The binder covered a mostly helical surface of a bacterial PIN domain-containing protein, where aromatic and aliphatic side chains lay among polar and charged ones. It was a nanobody, and it met this surface with its framework as well as its CDR loops. All structures were computer models, and every effect on binding was predicted from them rather than measured.

Target sequence: MRDKVFLDTNVIVYLFDKSEDKKHKTAKELFNKCVLERELFISAQVINEFVVIASQKIKNPLSLEEIKKRIAFLSDAAIVVNISLATCNSAINLKSQHKISYWDALIAASALENKCAVLYTEDLHNGLVINDKLSVSNPFL

Starting nanobody: EVQLVESGGGLVQAGGSLRLSCVASGISFGRLLMAWYRQPPGNERDWVATIITDFTMDADSVKGRFTVSRDNAKNTLYLQMNSLEPEDTATYYCWDRKQQIWGQGTLVTVSS

This is the structural model for those sequences.
Amino acid sequence: MRDKVFLDTNVIVYLFDKSEDKKHKTAKELFNKCVLERELFISAQVINEFVVIASQKIKNPLSLEEIKKRIAFLSDAAIVVNISLATCNSAINLKSQHKISYWDALIAASALENKCAVLYTEDLHNGLVINDKLSVSNPFL
Amino acid sequence: EVQLVESGGGLVQAGGSLRLSCVASGISFGRLLMAWYRQPPGNERDWVATIITDFTMDADSVKGRFTVSRDNAKNTLYLQMNSLEPEDTATYYCWDRKQQIWGQGTLVTVSS
């Protein structure tokens, strides 16, 4: 049985943003290892944040047509999960328990809801364990 | 039911080139994500290159020297390997993510 892993938005952005050479290399290696060895998850939040960041904020913004192609790629490589009211309620509880931002809590709630063992992200404390079930790992350290 | 067959390996001198092929049969080709991996003697399999639709990625160890491509009409994945080094010696495997299958591998030996 393969471990389920969840990728946060920053990992996905670095996968497609070549201007951050070192982090781009790390994201490629992580992504291809996870695709081979793991069951890979992202959420609708990740997709929505990617659209905004990749179209507007990275050094070489992507066109909307390019973004649609990248989303299609992600949907073939990963399980893209929805966000429900239940997910949001879980995120509120996690925010209270762990003193993290709501948006980070929503990512963690999505990962927990789908029984992921690992959340890969730059934004949370490396080594944090949420609900004794979800390990946070920063692949860029 | 589903098979991937690699070919094109062999002995080549350092600085030389080879083109590997991986032919898929018995499937609707899992054409969205396919990859090349290699297993150097006595080591684990390492990622080499991935192709998804119109997007490719390659490992830093082969950056600029290897090119992954495919011909969907022929159900064939290719790896063009240039400027080969002795460190590239390995058995090369193609992999299809959708079916999660491997080929039998093709040996590449690069002599100095």

Residues were numbered sequentially along each chain, not by an antibody scheme. Each variant was made from the template, the best nanobody up to that point, and all substitutions were in the binder.

M57F with R97Y was predicted to weaken binding greatly. In the starting binder, M57 of CDR2 lay against target K28, F31 and F73, while R97 of CDR3 touched target V35 and A77 and hydrogen-bonded to the A77 backbone. The variant could not be placed reliably on the target, so its contacts were unknown. Either new ring may have fitted poorly, and neither was kept.

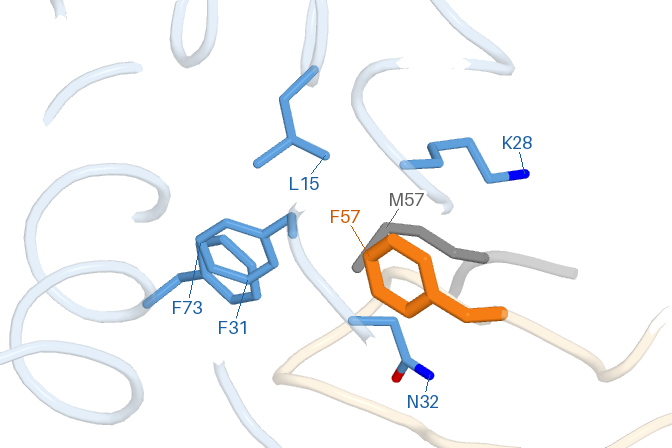
M57F is shown with the old side chain in gray, the new one in orange and target L15, K28, F31, N32 and F73 in blue. The close-ups each come from a single predicted structure, whose polar contacts are dashed; only those that persist from model to model count as bonds in the text.

With T50I, in CDR2, predicted affinity fell. The threonine had hydrogen-bonded to target N32, whereas isoleucine, which has no hydroxyl, rested on target L36. Binder Y37 also lost its hydrogen bond to the N32 backbone. The nonpolar contact apparently did not repay the polar ones, and the template stood.

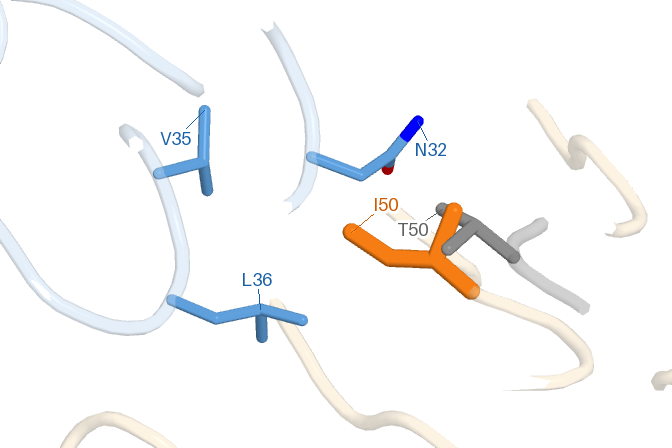
T50I is shown beside target N32, V35 and L36.

The variant carrying M57L and Q100R was superior by the score. Leucine kept the contacts with target F31 and F73 but left K28, and binder D60 lost its salt bridge to target K25. In CDR3, Q100 had only grazed target R2; arginine lay against it despite their shared charge and hydrogen-bonded to the backbone of target V35 and L36. Arginine's long reach and hydrogen-bond donors suit exposed carbonyls, and leucine suits aromatic neighbors, so either could have contributed. Both entered the template.

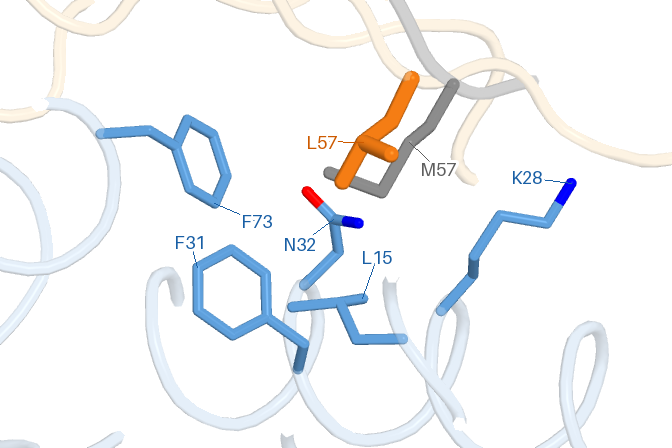
M57L is shown among target L15, K28, F31, N32 and F73.

F55L and R97K together raised predicted affinity. Binder F55, in CDR2, had contacted target F16, R70 and F73, and the smaller leucine retained R70 and F73. Lysine gave up the arginine's hydrogen bonds to the backbone of target D76 and A77 and lay along V35 and A77. These changes, mostly losses, did not explain the gain. Both substitutions were carried forward.

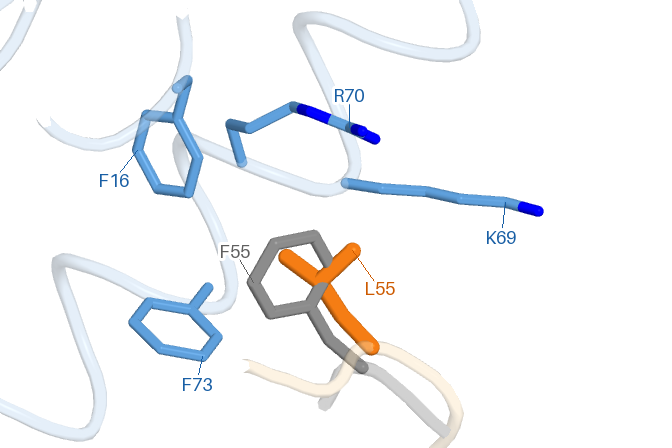
F55L is shown with target F16, K69, R70 and F73.

Combining L33M with R100M was expected to hurt binding. In CDR1, M33 preserved the leucine's contacts with target V35 and A77 and added a hydrogen bond from its backbone to D76. Binder M100, however, merely brushed target L36, and binder L57 lost touch with target F31. The loss of the arginine's hydrogen bonds to the target backbone was a plausible cause, though it was not tested alone. The pair was dropped.

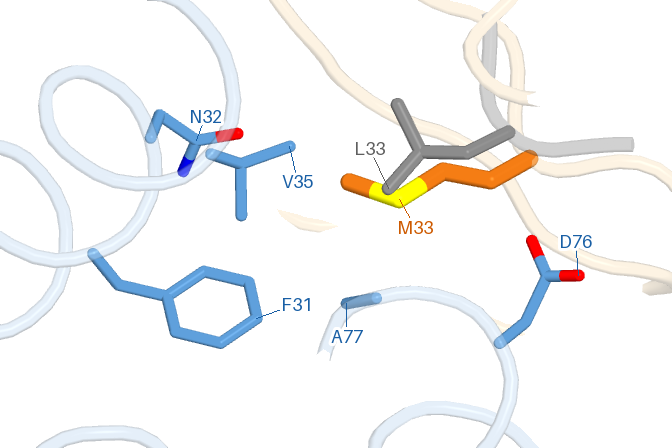
L33M is shown near target F31, N32, V35, D76 and A77.

I52A, in CDR2, was predicted to strengthen binding. Alanine touched target F73 and D76, just as isoleucine had, while binder T50 gained contact with F73 and binder L55 with target F16. Trimming the branched side chain probably let the loop settle closer to these rings. I52A joined the template.

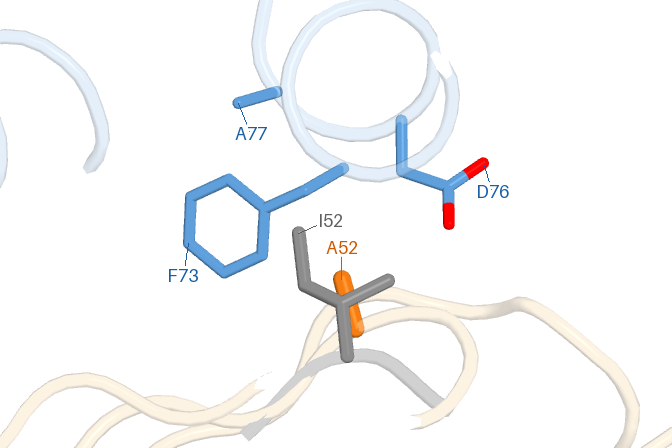
I52A is shown next to target F73, D76 and A77.

I51F with D58I left predicted affinity about level. Neither side chain at binder position 51 engaged the target consistently, and position 58 hydrogen-bonded to target K28 through its backbone, which isoleucine could do as well as aspartate. The template was retained.

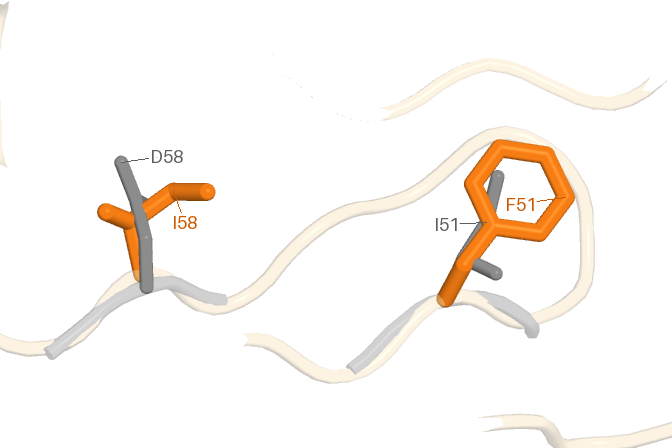
D58I and I51F are shown, with no target residue near enough to draw.

Predicted affinity fell sharply with R31S and L57Y. Binder R31 had only skimmed target A72 and D76, and serine made no lasting contact. Binder L57 had nestled against target L15, F31 and F73; tyrosine kept both phenylalanines, lost L15, and reached K28 and N32, hydrogen-bonding to the latter. Meanwhile binder L33 lost target V35, and binder T50 lost F73. The larger ring may have pushed its neighbors off the surface, consistent with the M57F variant, although neither ring was tried alone. This variant was set aside.

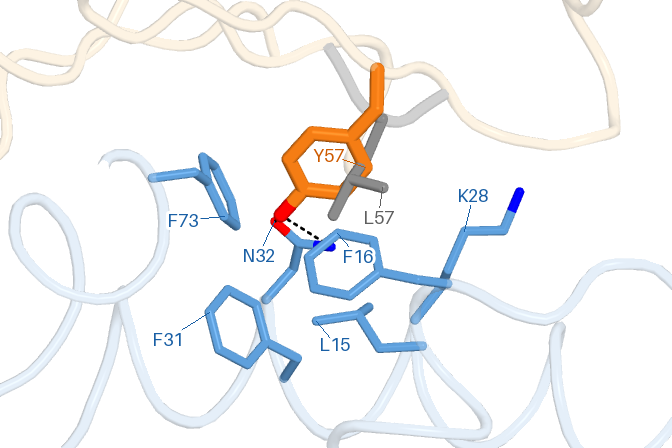
L57Y is shown among target L15, F16, K28, F31, N32 and F73.

A52F plus L55S was inferior to the template by the score. Phenylalanine added target A72 to the alanine's contacts, but serine scarcely reached K69, R70 and F73, where leucine had covered F16, R70 and F73. Binder L57 gained target K28, and binder L33 lost V35. Renewed bulk at 52, reduced nonpolar surface at 55, or both could have been responsible. Neither was adopted.

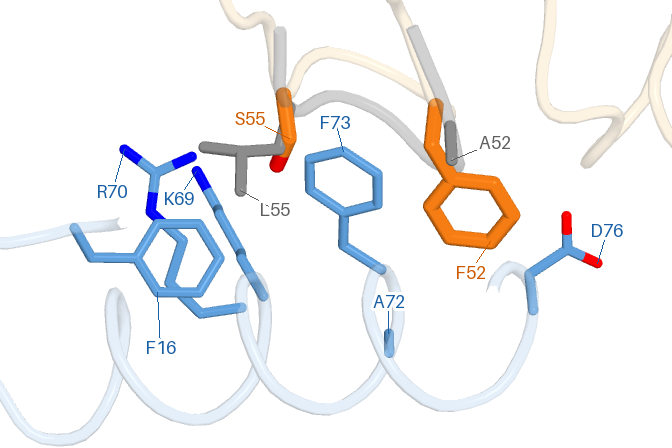
L55S and A52F are shown with target F16, K69, R70, A72, F73 and D76.

T53W, in CDR2, made little difference to predicted binding. Threonine had hydrogen-bonded to target D76, while tryptophan leaned on target A72 and bonded to its backbone. Binder A52 also lost contact with D76. The exchange seemed roughly even, and threonine stayed.

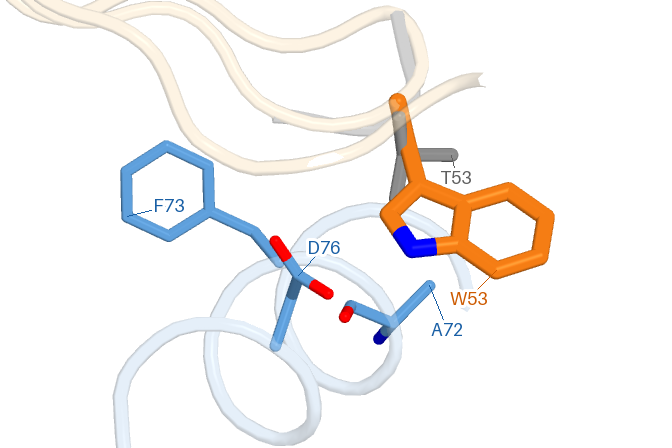
T53W is shown beside target A72, F73 and D76.

L32H was expected neither to help nor to hurt. This CDR1 position had no persistent target contact with either side chain, which probably explained its tolerance. The template kept leucine.

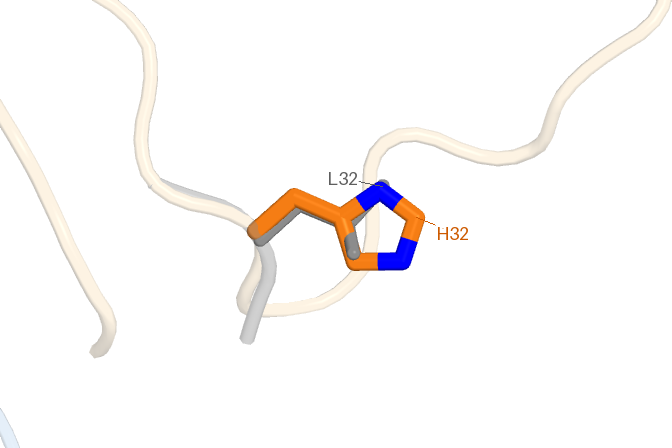
L32H is shown without target residues, as none lay close enough.

A59M, in CDR2, was predicted to weaken binding. Both alanine and methionine made only glancing contact with target K28, so the local contacts offered no explanation. Binder L55 did lose target F16, perhaps through a shift of the loop. Alanine was retained.

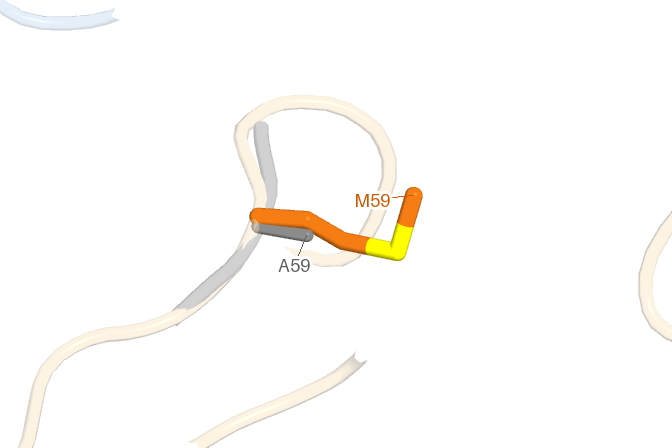
A59M is shown, with no target residue within drawing range.

The D54Y and L55Y variant was on a par with the template by the score. Binder Y54 gave up the aspartate's salt bridge to target K69 but lay against K69 and A72. Binder Y55 kept the leucine's contacts and added a hydrogen bond to target R70, while binder L32 and L57 picked up target D76 and K28, respectively. These additions may have offset the lost charge pair. The template did not change.

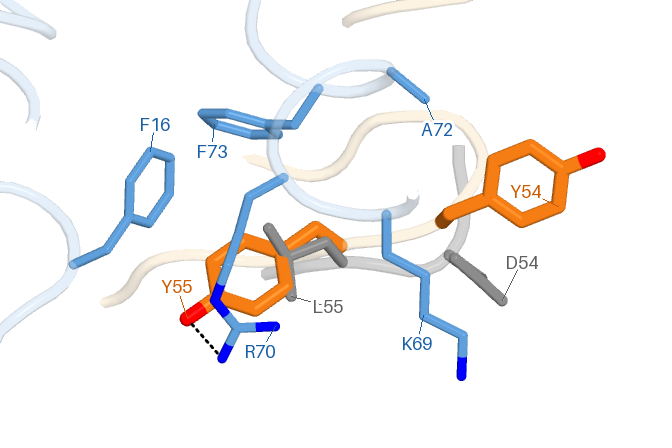
L55Y and D54Y are shown with target F16, K69, R70, A72 and F73.

L33I together with W95E was expected to hurt binding severely. Binder L33 had touched target V35, D76 and A77, and W95 of CDR3 had covered target V35 and L36. No dependable model of the variant's complex emerged. A carboxylate would be a poor partner for those aliphatic side chains, but L33I could have shared the blame. Both were discarded.

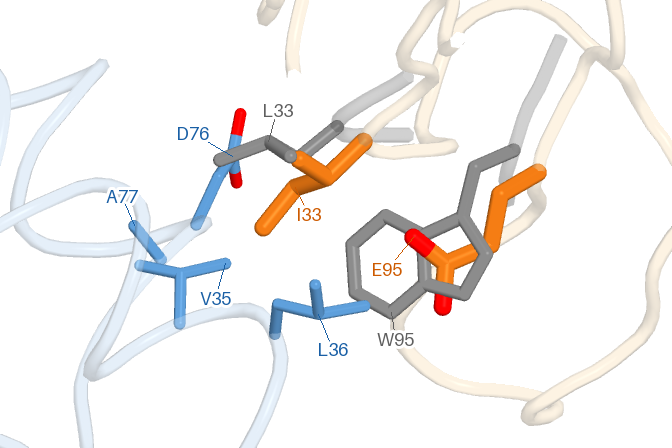
L33I and W95E are shown near target V35, L36, D76 and A77.

With L55Y and W95S, predicted affinity fell steeply. Tyrosine maintained the contacts with target F16, R70 and F73, but serine hardly reached L36 and no longer met V35. Binder L33 also lost V35, binder R100 lost its hydrogen bond to that residue's backbone, and binder L57 traded target F31 for K28. Because L55Y had been tolerated alongside D54Y, removal of the tryptophan was the likelier cause. The template stood.

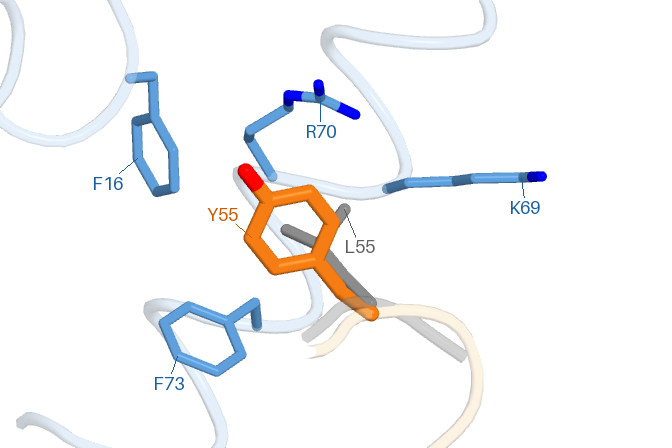
L55Y is shown against target F16, K69, R70 and F73.

D54E with L55F produced no clear change in predicted affinity. Glutamate still touched target K69 but formed no salt bridge, and phenylalanine met the same target residues as leucine. Binder L33 lost target V35. The salt bridge appeared dispensable in this setting, and the pair was not taken up.

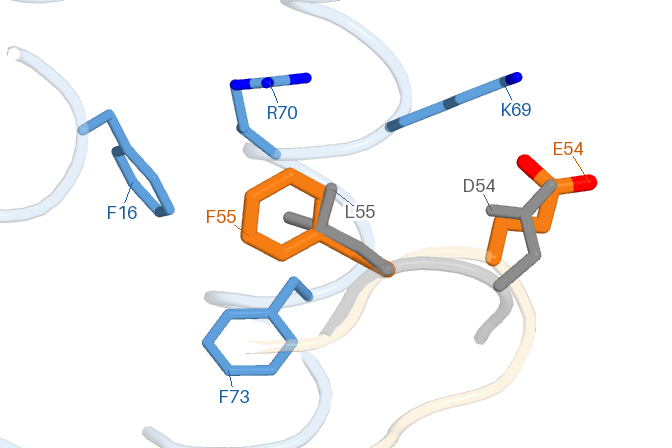
L55F and D54E are shown beside target F16, K69, R70 and F73.

R31I with W95L was far inferior by the score. Binder position 31 remained marginal, just grazing target D76, while L95 made only faint contact with target L36. Binder L33 lost target V35 and binder K97 lost A77, although K97 gained a hydrogen bond to target N32 and binder K98 reached D76. Hydrophobicity alone seemed insufficient at 95, where leucine lacked the breadth of the indole ring. Neither substitution was kept.

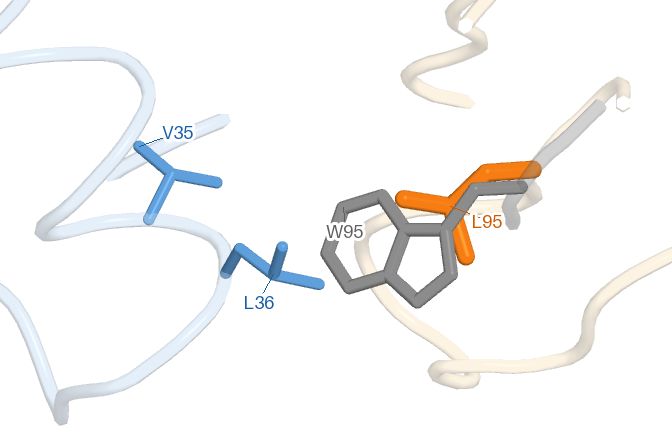
W95L is shown with target V35 and L36.

The best design overall carried I52A, F55L, M57L, R97K and Q100R. It was far superior to the starting nanobody by the score, and its interface was modelled with confidence.

Final nanobody: EVQLVESGGGLVQAGGSLRLSCVASGISFGRLLMAWYRQPPGNERDWVATIATDLTLDADSVKGRFTVSRDNAKNTLYLQMNSLEPEDTATYYCWDKKQRIWGQGTLVTVSS

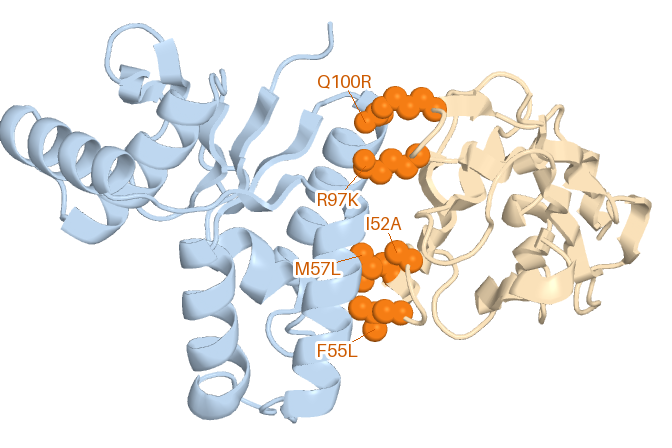
The whole final complex is shown with the target in pale blue, the binder in pale orange and the side chains that differ from the start as orange spheres.

The predictions favored a binder that covered two nonpolar areas of the target. Over target V35 and L36, they favored tryptophan at binder position 95, accompanied by L33, K97 and the framework residues Y37 and W102. Every variant lacking W95 fared far worse, though each also carried another substitution. Around target L15, F16, F31 and F73, they favored a closely fitting CDR2, with leucine at 57, a small alanine at 52, and leucine at 55, where aromatic rings also appeared acceptable. The preferred polar contacts were those of binder T50 with target N32 and, less cleanly isolated, binder R100 with the target backbone at V35, L36 and R38.

Changes at binder positions 32, 51, 53, 54 and 58 were tolerated without predicted gain. The predictions argued against losing the hydroxyl at 50 or enlarging 52 or 59 and, on the evidence of paired substitutions, against a ring at 57, serine at 55, methionine at 100, or a smaller or charged side chain at 95.